The target was a bacterial ABM domain-containing protein.

Its sequence: MAELNAHSDRMVFIVNCKVKDTESFKTWTKDRAAKYVYDLKETNSISYEWHISEDGTEATLIEAFVDSDSMMVRLANHGASPLAAEVHDHVEMTSVLVLGNAKQDAIEALSAWGATFHSHHAGYNREIVGPR

The starting antibody Fv, with VH and VL each numbered sequentially: VH: DVQLQESGPSLVKPSQTLSLTCSVTGDVTGLQVESWIRKFPGNRLEYMGYVNNGGRTLYNPSLKSRISITRDTSKNQYYLDLNSVTTEDTATYYCANLLRFYWGQGTLVTVSA VL: DIVLTQSPATLSVTPGNSVSLSCRASQSIGIKLHWYQQKSHESPRLLIKYADSLESGIPSRFRGRGRGTRFRLSINSVETEDFGMYFCQQPFSVLPTFGGGTKLEIK

The two are predicted to dock like this:
């Protein structure tokens, strides 16, 4: 049960993008990128989700993590992966937003990507019950 | 297309502050991390630092006491200030966005009495 | 800091022959390595991104390979316009860094 205004170590990483080619982006994200990341079985990565605009020309990647260290594991695995190069064939990133109480190493790493940082302040987060 | 253009003095006296401006035109909707890099006469490149969208900076430790990189988002301009220069600071200075792979054409700054 | 060490410092080649340039990282950087060409009085020109991805508009005689700490740039059948400086660059770990460069010259 989530408590209102409890301390949270949860991290959220939000990347907005322009899509270079809608059909290739849809295929690549579904059949390549999401599967690759899913198959890594990163224990403390909560979610990895691509969202697409109605006209298919913009996209948002949202990722959630147990804590700042878990986000850094995701970033390291991305940089070591073929997706680090492939993503640039499909999108151009336009903004990077980091939500949560990022540690200094994450701030330094993600500042090089133009990230902005908002610390956790208030609210609650109830678990999402997945499909059975 | 994005164009980066460096501007500023080509000659600076020792002990003065070297001040350069990078003007960005064209498609500015991508990630905004603007770097300064310099090339010494021996063709060695040195990364100096960046300023990002939120005004956060990273500086090369070899320069950290002398360097300041700032931005004016309303003008899409980025500024390099390098204090207390010596003849060893003579170089061609580039502004660049290394995430989008755009480079200015560079400006030679000579530090000479 | 991640140090990139390029070798050789100078490489003399007759046009039509093939060459290979080396870049070594002081610690593993995965595939996060770019190759640039810089001719006299020009800005650096991106050739290869992420170790092996050829930039649009770059001739196919350029090829990158490697991962971890060892990277190479190959040029098959060098042309006269290929002479100049070549730099490897790692875009970020904490501080972006450049290799010391390899000068490719005619002979």
């Amino acid at each position: 049960m989530a408590e209102l205004n409890a301390h949270s170590d949860r991290m959220v990483f939000i990347v907005n993008c322009k899509v270079k080619d809608t059909e290739s982006f849809k295929t690549w994200t579904k059949d390549r990128a999401a599967k690759y990341v899913y198959d890594l079985k990163e224990t403390n990565s909560i979610s990895y989700e691509w969202h697409i605009s109605e006209d298919g020309t913009e996209a948002t990647l949202i990722e959630a993590f147990v804590d700042s260290d878990s986000m850094m594991v995701r970033l390291a695995n991305h940089g070591a992966s073929p997706l680090a190069a492939e993503v640039h064939d499909h999108v151009e990133m336009t903004s990077v937003l980091v939500l949560g109480n990022a540690k200094q190493d994450a701030i330094e790493a993600l500042s090089a990507w133009g990230a902005t940082f908002h610390s956790h302040h208030a609210g609650y987060n109830r678990e999402i019950v997945g499909p059975r | 297309d994005v164009q980066l253009q460096e501007s500023g003095p080509s000659l600076v006296k020792p002990s003065q502050t070297l001040s350069l401006t990078c003007s960005v035109t064209g498609d500015v909707t991508g990630l905004q991390v603007e770097s300064w890099i310099r090339k010494f006469p021996g063709n060695r490149l040195e990364y100096m630092g960046y300023v990002n969208n939120g005004g956060r900076t990273l500086y090369n430790p070899s320069l950290k006491s002398r360097i300041s990189i700032t931005r004016d988002t309303s003008k899409n301009q980025y500024y390099l200030d390098l204090n207390s220069v010596t003849t060893e600071d003579t170089a061609t200075y580039y502004c660049a966005n290394l995430l989008r792979f755009y480079w200015g054409q560079g400006t030679l700054v000579t530090v000479s009495a | 800091d991640i140090v990139l060490t390029q070798s050789p410092a100078t490489l003399s080649v007759t046009p039509g022959n093939s060459v290979s340039l080396s870049c070594r990282a002081s610690q593993s950087i995965g595939i996060k390595l770019h190759w640039y060409q810089q001719k006299s009085h020009e800005s650096p020109r991106l050739l290869i991104k992420y170790a092996d991805s050829l930039e649009s508009g770059i001739p196919s005689r350029f090829r990158g390979r490697g991962r971890g700490t060892r990277f190479r740039l190959s040029i098959n059948s060098v042309e006269t316009e290929d002479f100049g400086m070549y730099f490897c660059q790692q875009p970020f770990s904490v501080l972006p860094t450049f290799g010391g460069g390899t000068k490719l010259e005619i002979k």

Every structure and every verdict on binding here was computed, and none was checked by experiment.

We begin with VH G30P. This glycine in CDR-H1 only grazed target residues E92, M93 and T94. With the edit, predicted affinity was far lower. The model could not place the antibody with confidence, so there were no new contacts to inspect. Proline restricts a backbone that glycine leaves flexible, and perhaps the loop could not accommodate that with the neighbours it had at the time. The starting design remained the baseline.

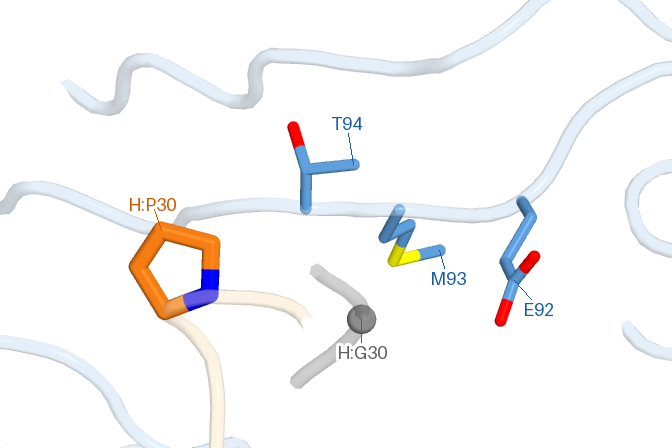
VH G30P, laid onto the earlier design's pose beside target E92, M93 and T94, with the old side chain gray, the new one orange and target residues blue. Only one of the repeated predictions is pictured each time, with dashes for its possible hydrogen bonds; the text goes by what most predictions agree on, which may be fewer bonds.

The next mutant was VL V94I, in CDR-L3, where valine brushed against the target's E108. The edit was predicted to be tolerated, with no real gain, and it was not kept. Isoleucine made the same glancing contact, and an extra methylene group presumably had little to offer a charged residue at the rim of the site.

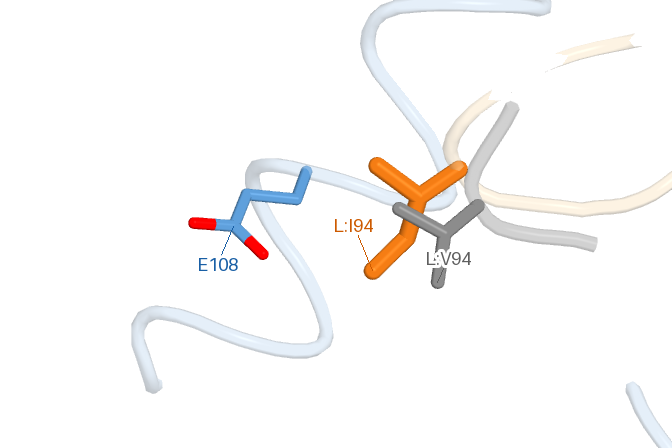
VL V94I beside target E108.

In the same loop came VL F92I, replacing a phenylalanine that lay against the target's W113. The mutant was about as likely to bind as the baseline, by the model, and the baseline stayed. Isoleucine had no lasting contact with the target, which suggests that the aromatic pairing contributed little. VH V33 and L99 also packed on W113 and may have been enough.

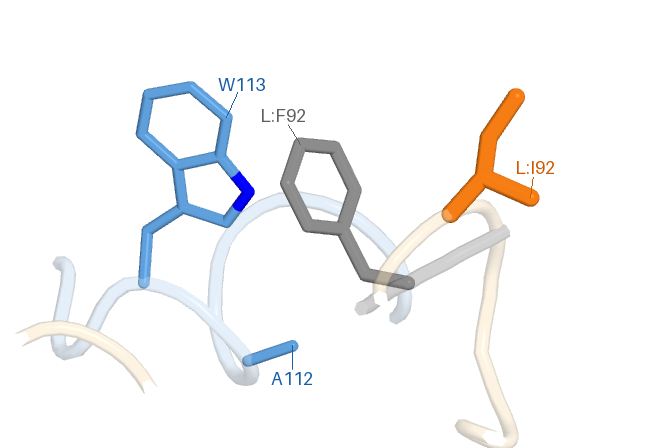
VL F92I with target A112 and W113.

Then both chains changed, with VH L31V/G54D and VL I31N/Y50I. VH L31, in CDR-H1, lay along the target strand from M93 to V96 and shared a backbone hydrogen bond with M93, while VH G54, in CDR-H2, skimmed target T116. VL I31, in CDR-L1, was loosely in touch with target G79, S81, P82 and A84. VL Y50, in CDR-L2, covered target A84, A85 and H88 and hydrogen-bonded to that histidine.

The modelled interaction got weaker, and the edits were dropped. Valine no longer reached V96, and its backbone bond moved to T94. Aspartate packed on T116 and bonded to the backbone of target F117, but the VL asparagine only grazed A85, and isoleucine kept just A85 of the tyrosine's partners. Packing by VH V33 on target A112 and by VL F92 on W113 also went. Smaller side chains probably left the strand and helix less well covered, although no single edit could be blamed.

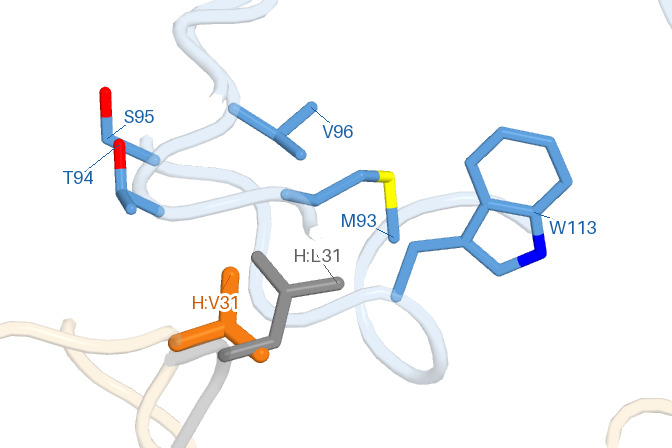
VH L31V with target M93, T94, S95, V96 and W113.

VL I31L was then tried alone, at the position that skirted target G79, S81, P82 and A84. Predicted affinity was higher, and this mutant became the baseline. Leucine packed on target A80 and S81, and its backbone formed a hydrogen bond with that of G79. Leucine and isoleucine are isomers, so shape was the likely reason: moving the branch away from the backbone may have let the loop settle closer to these small target residues.

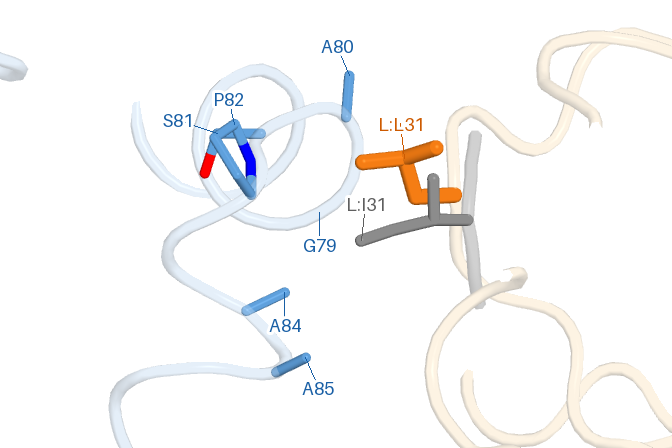
VL I31L with target G79, A80, S81, P82, A84 and A85.

The following mutant, VH N53Q/G54N, altered two CDR-H2 residues that had no consistent contact with the target in this baseline. The modelled interface improved, and both edits were carried forward. Glutamine rested on target G114, while the new asparagine hydrogen-bonded to the backbones of G114 and A115 and both bonded to and packed on T116. An amide can donate and accept hydrogen bonds, which plausibly suited this exposed backbone and threonine, though the two edits were not tested apart.

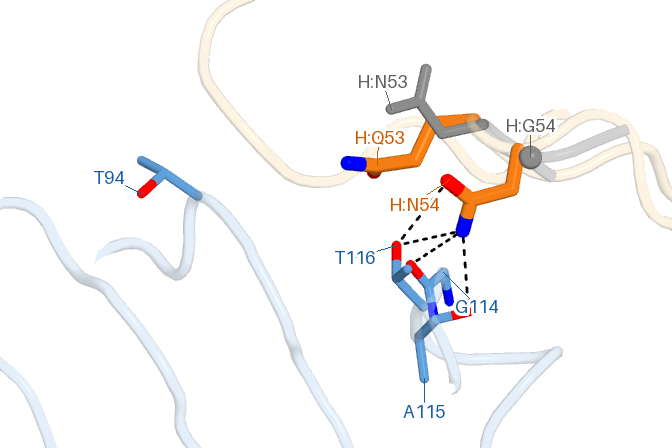
VH N53Q/G54N with target T94, G114, A115 and T116.

Next were VH G30V/N52T/F101S and VL L31I. VH G30 still grazed target E92 to T94, and F101 in CDR-H3 grazed target H88. VH N52, in CDR-H2, bonded to the backbone of target S111 and packed on G114, and VL L31 held target G79 to S81.

This combination was predicted to be severely damaging, so the baseline stood. Valine added no contact, serine lost touch with the target, and threonine kept G114 but not the S111 bond. The VL isoleucine retained only A80, consistent with the earlier preference for leucine. VH R100 gained packing on E92, but VH L31 slipped off S95 and V96, and VH N54 lost its bond to G114. The damage probably came from several places at once.

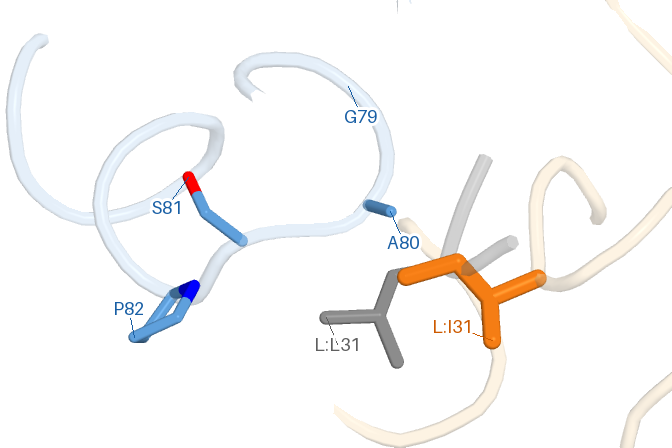
VL L31I with target G79, A80, S81 and P82.

VH L31W put a tryptophan where leucine had packed on target M93 to V96 and W113, with its backbone bonded to M93. By the model, the mutant was much less likely to bind, and it was discarded. Tryptophan found no stable contact at all. Neighbouring VH Q32 picked up a bond to the M93 backbone, but VH T29 lost its bond to target K18, VH V33 left A112, and VH N54 lost its bond to G114. The ring was probably too large for the space and displaced the loop.

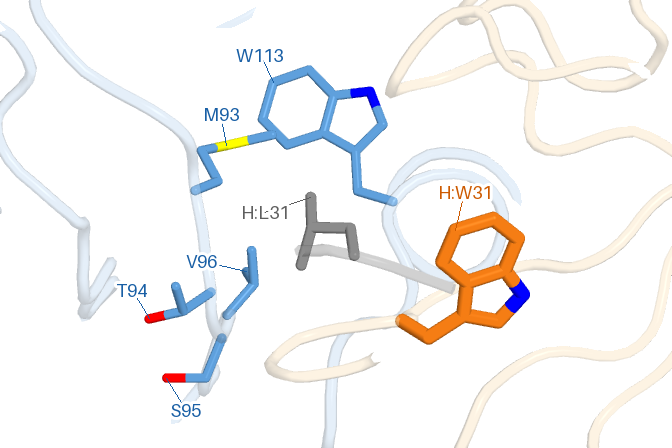
VH L31W with target M93, T94, S95, V96 and W113.

We move on to VH N52L/Q53F with VL L31P/Y50W. The VH pair had packed on target G114, with N52 also bonded to S111. VL L31 had held target G79 to S81, and VL Y50 had rested on A84 and A85. Predicted affinity fell sharply, leaving the baseline in place. No reliable pose emerged, so contacts could not explain the result. As a guess, hydrophobic side chains could not replace the amides' hydrogen bonding, and proline, lacking a backbone NH, may have upset the pairing with G79.

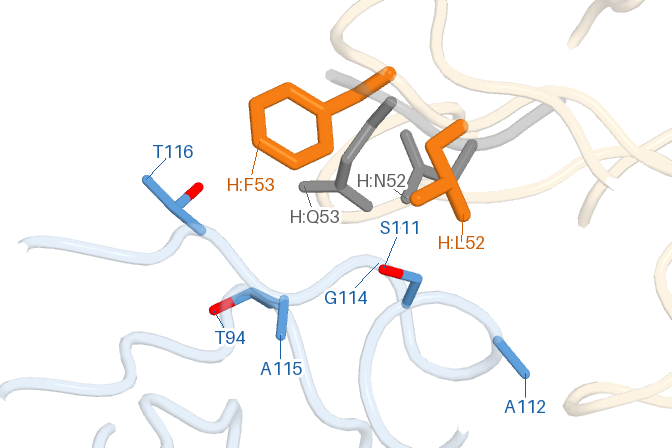
VH N52L/Q53F, laid onto the earlier design's pose, with target T94, S111, A112, G114, A115 and T116.

VH R100Y changed the CDR-H3 arginine that formed a salt bridge with the target's E92. The modelled interface deteriorated, and arginine stayed. Tyrosine packed on E92 and bonded to the backbone of M93, but it brought no charge, and the acidic VH D27 now sat close to E92. Those new contacts apparently could not make up for exchanging an attraction for a repulsion.

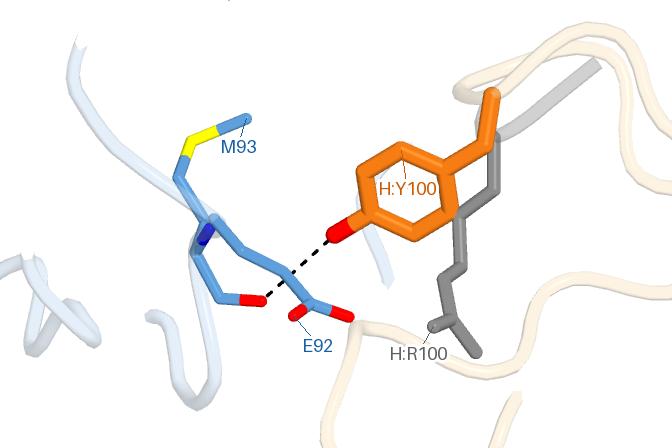
VH R100Y with target E92 and M93.

Another mutant combined VH G30T/N52A with VL L31Q/Y50G. The old VH residues had skimmed target E92 to T94 and engaged S111 and G114, respectively, while the VL pair had covered target G79 to S81, A84 and A85. The modelled interaction became far weaker, and nothing was kept. The model settled on no trustworthy arrangement, leaving the cause uncertain. Stripping away the asparagine's amide and the tyrosine's ring could well have loosened both chains together.

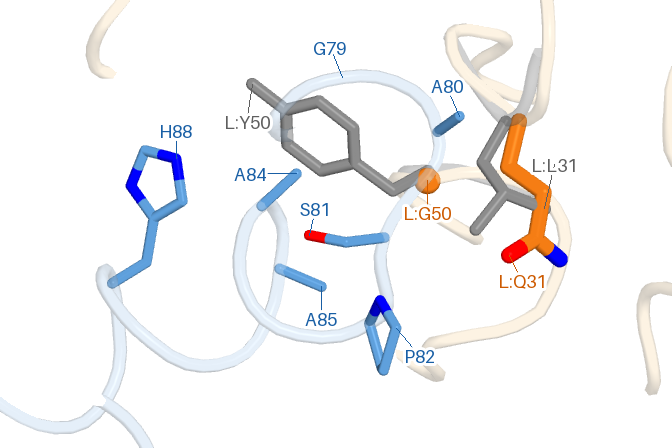
VL L31Q/Y50G, laid onto the earlier design's pose, with target G79, A80, S81, P82, A84, A85 and H88.

Then came VH T29N/G30P/Q53N and VL V94P. In CDR-H1, T29 had hydrogen-bonded to target K18, and G30 had grazed E92 to T94. VH Q53 had packed on target G114, while VL V94 had no regular partner.

These edits were predicted to be advantageous, and together they made the new baseline. VH N29 bonded to target E92 and the M93 backbone, and both it and P30 packed on T94. The restored VH N53 packed on G114 and took over the backbone bond that N54 had made there, while VL P94 remained out of contact. VH L31 gained packing on G114 but lost its M93 bond, and VH D27 lost its salt bridge to K18. CDR-H1 thus appeared to trade K18 for a closer hold on the strand. The proline that had been damaging alone was accommodated here, perhaps because of the asparagine beside it, although no mutant isolated that pairing.

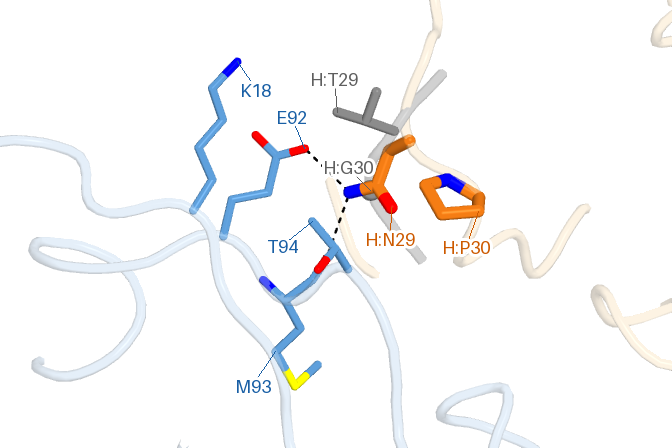
VH T29N/G30P with target K18, E92, M93 and T94.

Against this baseline came VH N54D/R100V and VL K32Y/K49E. VH N54 had bonded to target T116 and the A115 backbone, and R100 had packed and paired with E92. VL K32, in CDR-L1, had rested on target G79, and framework K49 had lain near A85 and D89.

The mutant was far less likely to bind, by the model, and was set aside. Aspartate packed on T116 without either hydrogen bond, and valine and glutamate had no steady partners. Tyrosine kept G79 and added a bond to its backbone. Elsewhere, VH N29 and N52 lost packing on T94 and G114, and VH R56 lost its bond to S111. Losing a hydrogen-bond donor and shifting the charge toward negative near E92 and D89 may both have contributed.

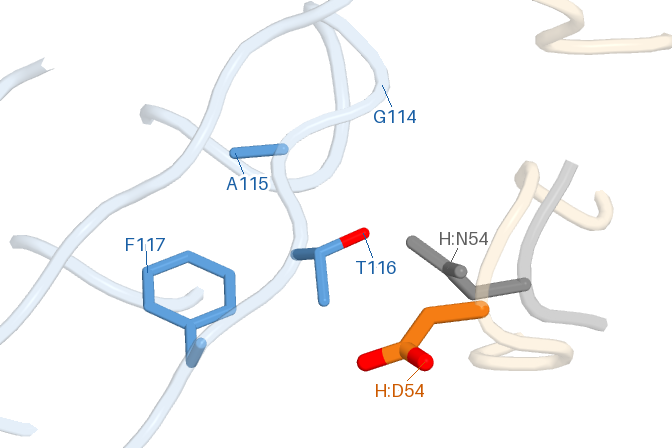
VH N54D with target G114, A115, T116 and F117.

VH N52T/R56K changed two CDR-H2 residues that met target S111: asparagine bonded to its backbone and packed on G114, while arginine bonded to the serine and packed against it. Predicted affinity was lower, and the baseline was retained. Lysine reproduced arginine's contacts, whereas threonine again kept G114 and lost the S111 bond. VH N54 regained its bond to G114, and N53 stopped packing there. The missing S111 bond was the likelier cause, though the edits were not separated.

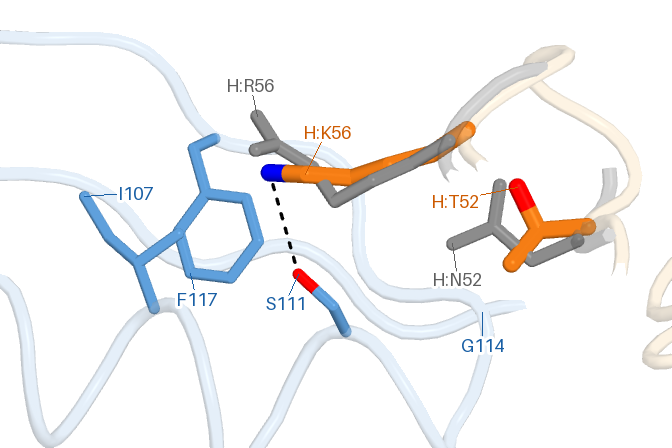
VH N52T/R56K with target I107, S111, G114 and F117.

The best design overall therefore carried VH T29N/G30P/G54N and VL I31L/V94P. It had a confidently modelled interface and was predicted to be far more likely to bind than the start.

Its sequences: VH: DVQLQESGPSLVKPSQTLSLTCSVTGDVNPLQVESWIRKFPGNRLEYMGYVNNNGRTLYNPSLKSRISITRDTSKNQYYLDLNSVTTEDTATYYCANLLRFYWGQGTLVTVSA VL: DIVLTQSPATLSVTPGNSVSLSCRASQSIGLKLHWYQQKSHESPRLLIKYADSLESGIPSRFRGRGRGTRFRLSINSVETEDFGMYFCQQPFSPLPTFGGGTKLEIK

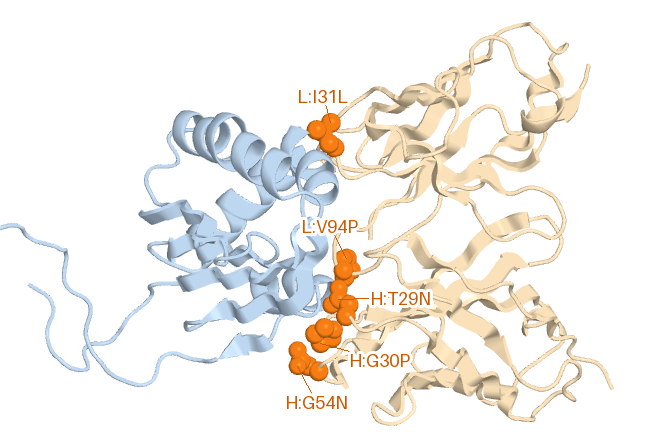
The whole final complex, with the target pale blue, the binder pale orange and side chains that differ from the start as orange spheres.

So what did this target want? Along its E92 to V96 strand, the predictions favored a positive arginine at VH 100 and a medium-sized leucine at VH 31, with asparagine and proline at VH 29 and 30 as part of a combined change. At target S111 to T116, they favored neutral amides at VH 52 to 54 that could hydrogen-bond to exposed backbone. VH V33, Y50, R56 and L99 supported that patch, though only R56 was ever varied. At target G79 to H88, they favored leucine over isoleucine at VL 31, and every mutant that replaced VL Y50 fared worse, always alongside other edits. VL 92 and 94 appeared to matter little.

The predictions argued against tryptophan at VH 31, removing the charge opposite E92, and proline at VH 30 on its own. Less certainly, since these edits came in groups, they also disfavored replacing VH N52 or putting an acid at VH 54.